Nanobody Recognition of a Histidine Kinase Dimerisation Domain

The target is the dimerisation/phosphoacceptor domain of a signal transduction histidine kinase from Chloroflexota: MDVIDWTLFMHDQTKLNDFINQYTGKISDDLLHQVGHDIRAQLNNIIGNMQLIKLSLISDDFTDEERDTFIAEVIGAARVIDVIVEAALKTSQ

The binder is a nanobody, numbered here sequentially along its chain, and it began as: EVQLVESGGGLVQAGESLRLSCAASGSISDSHYVGWYRQPPGKQREGVAAIYPSGSLRYAESVKGRFAISKANAKNTVYLQMNSLRPEDTAVYYCKVFRDNQLYWGQGTQVTVSS

Domains of this family pair two copies of the kinase and carry the histidine that receives phosphate. The nanobody was placed across two target helices and the loops beside them. One helix offers G48, N49, Q51, L52 and L55; the other offers E66, T69, F70 and E73; the loops add D5, D61 and F62. The site therefore mixes a greasy strip (L52, L55, F62, F70) with a rim rich in acids (D5, D61, E66, E73).

In the starting model, Y33 in the binder's first binding loop (CDR1) rested against target L52, F62 and F70. From CDR2, Y52 covered T69, F70 and E73, P53 lay on G48, N49 and L52, S54 and S56 hydrogen-bonded to E73 and D5, and R58 leaned on T69. From CDR3, F98 and L103 filled the greasy strip, N101 held Q51, and K96 reached the backbone of D61 and the ring of F62. Framework residue Y37 hydrogen-bonded to E66. Every structure and every verdict on binding described here was computed; none was measured in a laboratory.

The first variant carried Y33K, in CDR1. It was a far poorer predicted binder than the starting design, which remained the baseline. Y33 had lain among target L52, F62 and F70, but the model gave no trustworthy placement for K33, so its contacts are unknown. A likely reason is that a charged, flexible chain replaced an aromatic ring in a largely nonpolar setting.

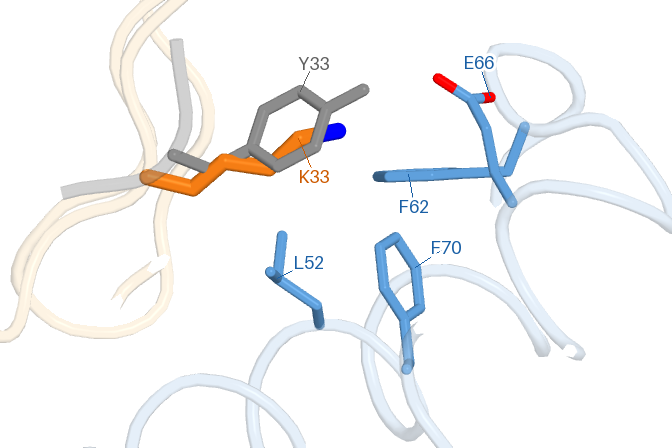
Close-up of Y33K with target residues L52, F62, E66 and F70; the old side chain is gray, the new one orange and the target blue. These views use one predicted model apiece and draw its polar contacts as dashes; some don't hold up in repeat predictions, and the text doesn't count them.

The next variant changed L103 in CDR3 to methionine, L103M. It underperformed the baseline in silico and was not carried forward. L103 had nestled against target L55, D61 and F62; where M103 would sit could not be modelled reliably. Both side chains are nonpolar, so the difference probably lies in shape, methionine being longer and unbranched.

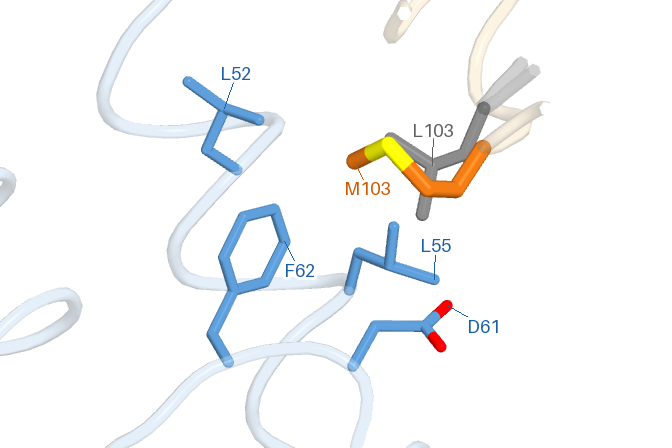
Close-up of L103M with target residues L52, L55, D61 and F62.

At the edge of CDR2, the change R58Y was then made. This too was a poorer predicted binder, and the baseline stood. R58 had touched the target only at T69, and the variant's own contacts could not be assigned with any confidence. Perhaps a broad aromatic ring suits this polar edge badly, though without a dependable pose that remains a guess.

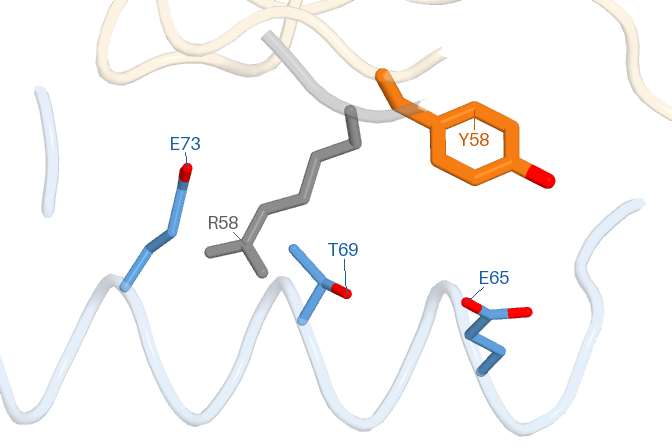
Close-up of R58Y with target residues E65, T69 and E73.

A variant with four changes followed: Y33L in CDR1, P53V and S54A in CDR2, and L103E in CDR3. In silico it underperformed by a wide margin, and the baseline was kept. Before the changes, Y33 and L103 covered the greasy strip, P53 lay on G48, N49 and L52, and S54 hydrogen-bonded to target E73. The new arrangement could not be placed reliably. The set removed a ring and a hydroxyl and added a negative charge near acidic D61, but since the changes came together, none can be singled out for blame.

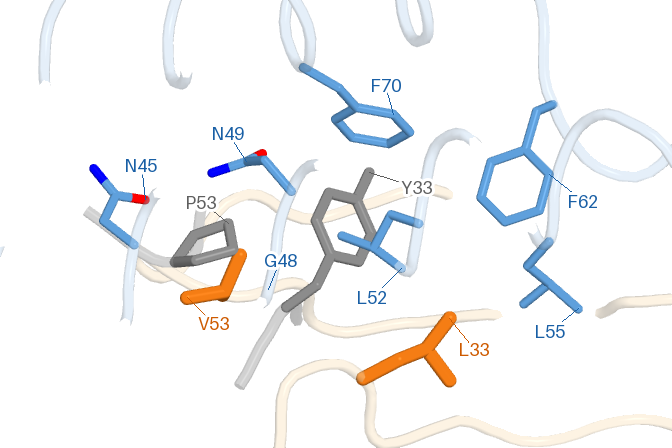
Close-up of P53V and Y33L with target residues N45, G48, N49, L52, L55, F62 and F70.

The change D30S, in CDR1, gave a variant that was about as good a predicted binder as the baseline, which was retained. Neither D30 nor S30 held a steady contact with the target, which fits the flat result. The hydrogen bond from the binder's S56 to target D5 was absent from the variant's model, so that bond may contribute little.

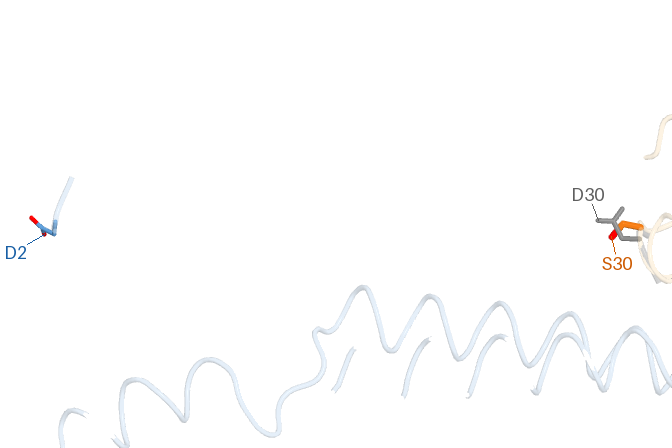
Close-up of D30S with target residue D2.

Another group of four changes was made: H32V and V34M in CDR1, P53A in CDR2, and N101G in CDR3. This variant was a better predicted binder and became the new baseline. V32 now lay against target G48, where H32 had made no steady contact, and M34, like V34, stayed clear of the target. A53 rested on N45 instead of the G48, N49 and L52 patch that P53 had used. G101 gave up the hydrogen bond to Q51 and kept only a trace of contact there. Elsewhere F98 gained G48 but lost L55, K96 let go of F62, and S56 lost its bond to D5. A small nonpolar V32 against glycine is a plausible help, yet the gain belongs to the set, and the contacts do not show which change earned it.

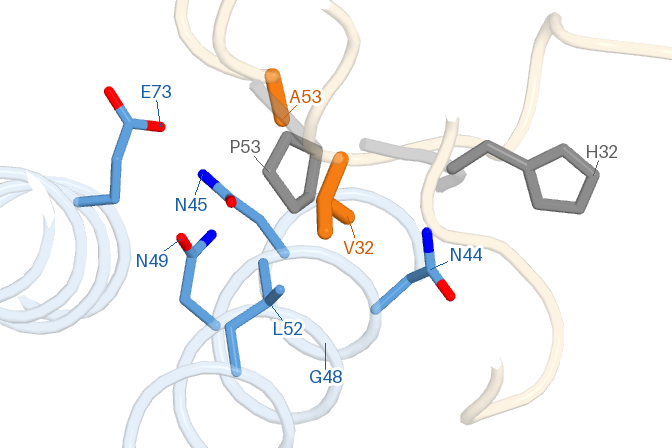
Close-up of P53A and H32V with target residues N44, N45, G48, N49, L52 and E73.

On this new baseline, F98 in CDR3 was changed to leucine, F98L. The variant was a poorer predicted binder and was set aside. F98 had lain across target G48, Q51 and L52; L98 kept G48 and L52 but lost Q51, even as V32 picked up N44. The smaller, non-aromatic side chain probably covers less of this helix.

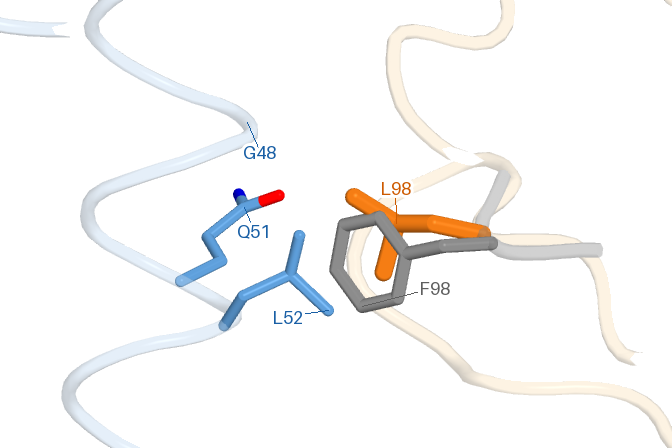
Close-up of F98L with target residues G48, Q51 and L52.

Position 33 was revisited with Y33Q. The result was again a poorer predicted binder, and the baseline did not move. Y33 had by now combined packing against target L52 and F70 with a hydrogen bond to E66. Q33 made only fleeting contact with all three, although V32 gained N49. Glutamine is polar but has no aromatic face, which may be why it could not stand in for tyrosine.

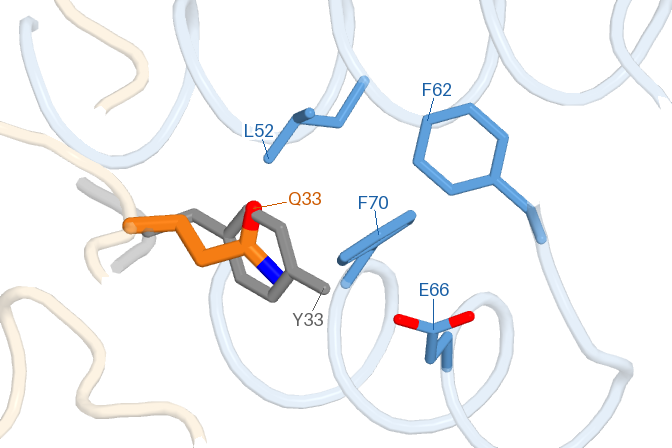
Close-up of Y33Q with target residues L52, F62, E66 and F70.

In CDR3, the change R99V came next. It outperformed the baseline in silico and was carried forward. Neither R99 nor V99 made a steady contact with the target, so the benefit cannot be read directly from this position. The one recorded difference was that the binder's K96 again lay against F62, which may be part of the explanation but does not establish it.

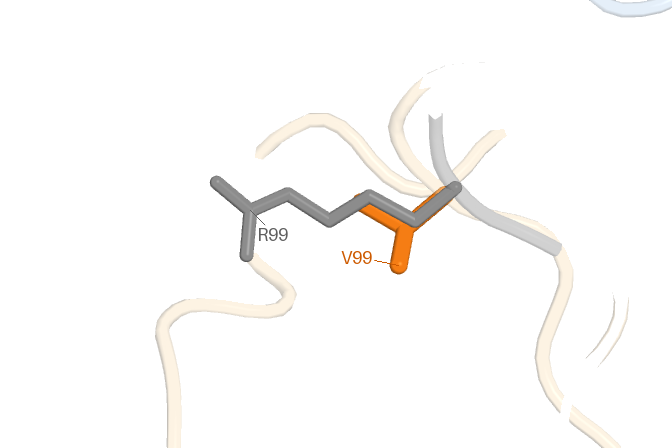
Close-up of R99V, with no target residue near enough to be drawn.

The change R58Y was then tried a second time, now on the improved baseline. It was once more a poorer predicted binder, and the baseline was unchanged. This time the model could place it: R58 had only grazed target T69, whereas Y58 lay against E65, and K96 lost its contact with F62. Resting a mostly nonpolar ring on an acid, with no hydrogen bond formed, is probably a weak use of this spot.

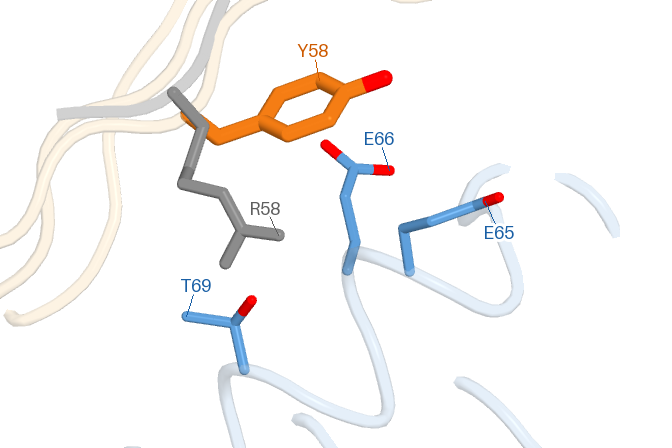
Close-up of R58Y with target residues E65, E66 and T69.

Next, L103E was tested on its own. It was a far poorer predicted binder, so L103 stayed. L103 had packed against target L55 and F62, and E103 scarcely met either one. The damage spread: Y33 lost F62, and K96 lost both F62 and its hydrogen bond to the backbone of D61. A negative charge is likely to be unwelcome beside nonpolar side chains and close to acidic D61.

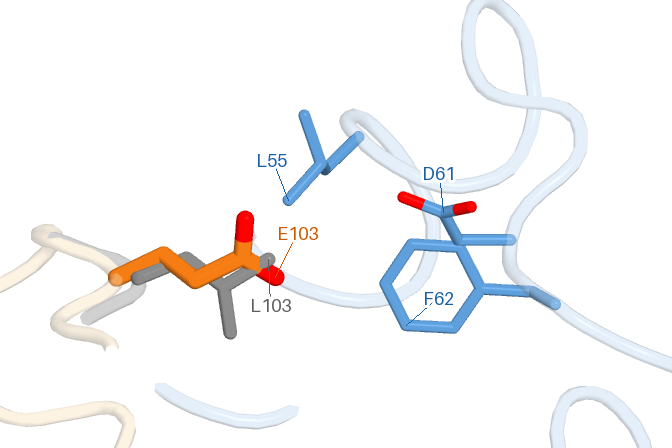
Close-up of L103E with target residues L55, D61 and F62.

In CDR2, Y52K replaced a tyrosine with a lysine. The variant underperformed in silico, and the baseline held. Y52 had covered target T69, F70 and E73. K52 hydrogen-bonded to T69 and stayed against E73 but lost F70. Lysine's charge should suit E73, so the loss of aromatic cover over F70 probably mattered more.

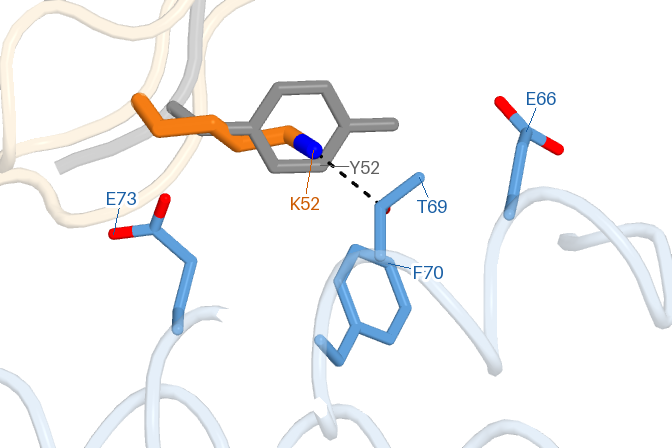
Close-up of Y52K with target residues E66, T69, F70 and E73.

The change Y33L was now examined alone. It made a poorer predicted binder and was not adopted. Y33 had packed against target L52, F62 and F70 and hydrogen-bonded to E66; L33 kept only L52 and F70. Around it, K96 lost F62 and the backbone of D61, and L103 lost F62. Leucine is nonpolar enough for the greasy strip, but it has neither the ring nor the hydroxyl, and that seems to be the cost.

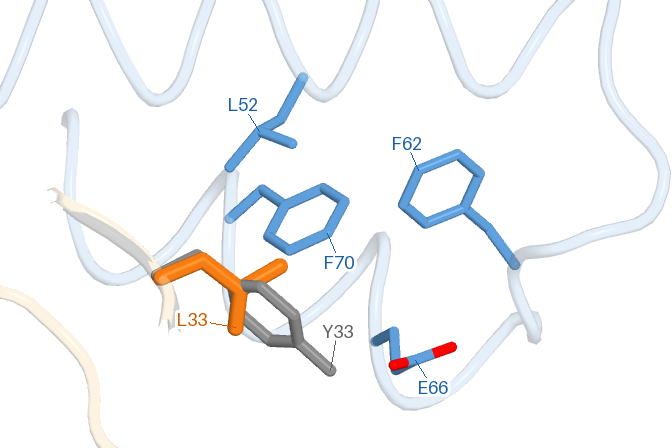
Close-up of Y33L with target residues L52, F62, E66 and F70.

Position 58 was then given a shorter polar side chain, R58N. This variant was a better predicted binder and became the baseline. Where R58 had only brushed target T69, N58 hydrogen-bonded to both E65 and T69 and rested against E65. Nearby, Y33 gained packing on E66, Y37 gained a hydrogen bond to the backbone of D61, and S56 gained one to E73, while A53 lost N45. A compact, uncharged amide that can hydrogen-bond appears to fit this edge better than the long arginine or the bulky tyrosine.

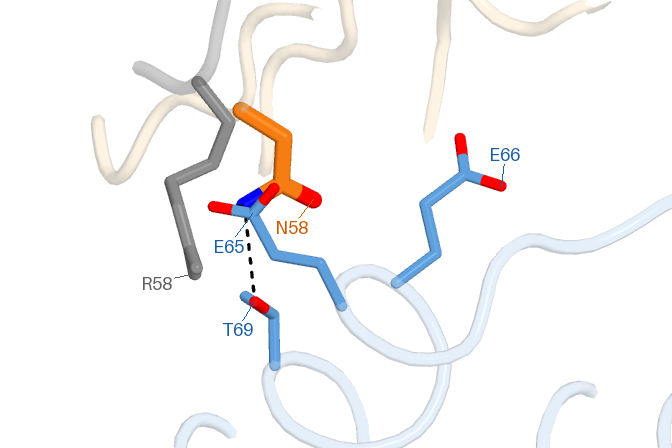
Close-up of R58N with target residues E65, E66 and T69.

Beside it in CDR2, Y59K was tried. The outcome was level with the baseline, which was kept. Both Y59 and K59 touched target E65 only marginally. Even a positive charge near this acid brought no visible new contact, which suits the neutral prediction.

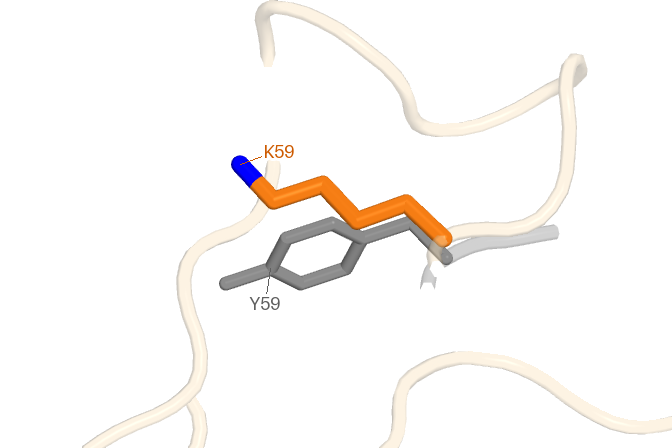
Close-up of Y59K, with no target residue near enough to be drawn.

Four changes were combined in the next variant: Y52F, S54D and Y59R in CDR2, with F98L in CDR3. It was a far poorer predicted binder, and the baseline remained in place. In the baseline, Y52 covered target T69, F70 and E73; S54 lay against D5 and hydrogen-bonded to E73 through both backbone and side chain; Y59 grazed E65; and F98 spanned G48, Q51 and L52. No dependable placement emerged for the variant. An acid at position 54 would face target D5 and E73, an obvious suspect for repulsion, but the shared result cannot be pinned on any one change.

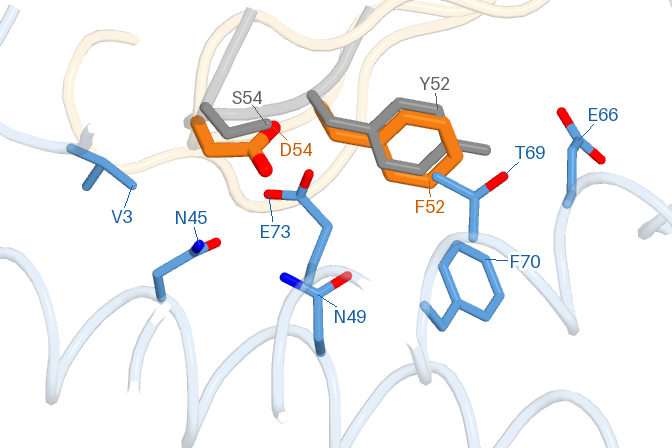
Close-up of Y52F and S54D, laid onto the earlier design's pose, with target residues V3, N45, N49, E66, T69, F70 and E73.

The change Y33F removed only the hydroxyl from the CDR1 tyrosine. It still gave a poorer predicted binder, and Y33 was retained. F33 kept its packing on target L52, F62 and F70 but lost both the packing and the hydrogen bond to E66. Also missing were the hydrogen bonds from Y37 to the D61 backbone, S56 to E73 and N58 to E65, while A53 regained N45. The ring alone seems insufficient here; the hydroxyl probably earns its place beside E66.

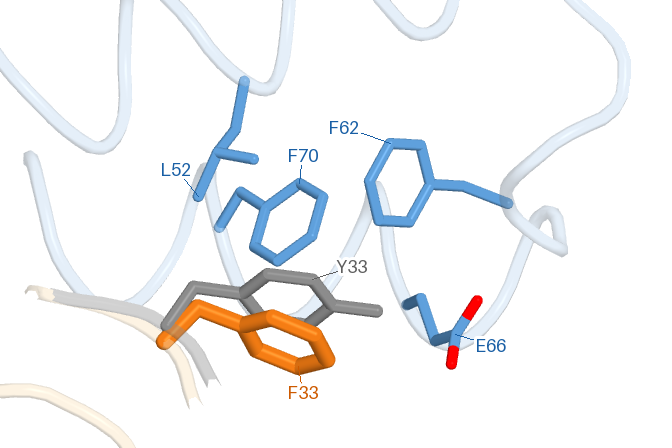
Close-up of Y33F with target residues L52, F62, E66 and F70.

Finally, L57I was made in CDR2. The variant was on a par with the baseline as a predicted binder, and the baseline was left alone. Neither L57 nor I57 held a steady contact with the target, and the two side chains are alike in size and polarity, so little difference would be expected.

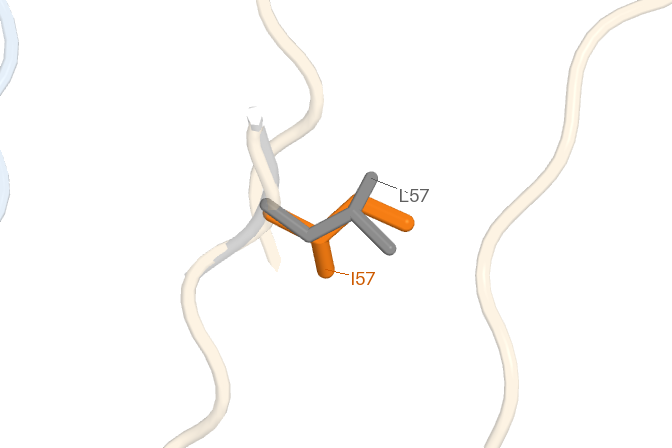
Close-up of L57I, with no target residue near enough to be drawn.

The overall best was thus the R58N variant, which differs from the starting design by H32V, V34M, P53A, R58N, R99V and N101G. It was a far better predicted binder than the start, though its modelled interface carries only moderate confidence: EVQLVESGGGLVQAGESLRLSCAASGSISDSVYMGWYRQPPGKQREGVAAIYASGSLNYAESVKGRFAISKANAKNTVYLQMNSLRPEDTAVYYCKVFVDGQLYWGQGTQVTVSS

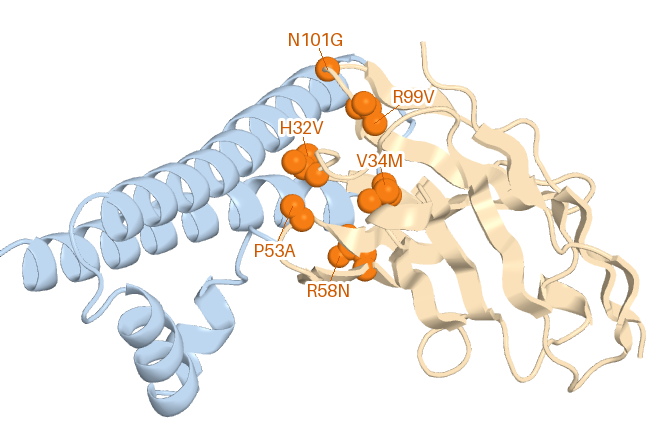
The whole final complex, target pale blue and binder pale orange, with the side chains that differ from the start as orange spheres.

For this target, the predictions favor a binder that fills the greasy strip with well-shaped nonpolar and aromatic groups and meets the acidic rim with hydrogen bonds. Position 33 wants a tyrosine: lysine, glutamine, leucine and phenylalanine were each predicted to be poorer, which points to a need for both the ring against L52, F62 and F70 and the hydroxyl near E66. Position 52 favors an aromatic side chain over F70, since lysine did worse despite the acid nearby; whether tyrosine's hydroxyl matters there was never tested alone. Position 98 favors phenylalanine over leucine along G48, Q51 and L52. Position 103 favors leucine against L55 and F62, with methionine poorer and glutamate far poorer.

At the rim, position 58 favors a small amide that can hydrogen-bond to E65 and T69, rather than arginine or tyrosine. S54, hydrogen-bonded to E73, looks well suited as a small polar residue, but it was changed only in company, so that advice is tentative. The same caution covers V32, M34, A53 and G101, which are supported only as a set. K96, which forms a salt bridge with E66 in the best model, and Y37, which hydrogen-bonds to the backbone of D61 and F62, look useful but were never varied.

What the predictions advise against most clearly is a negative charge at position 103, and, more generally, trading an aromatic contact for a flexible polar or charged chain. Positions 30, 57 and 59 tolerated their changes and offer little leverage on this evidence. R99V is a reminder that a residue without steady target contact can still affect the predicted outcome, for reasons the contacts may not reveal.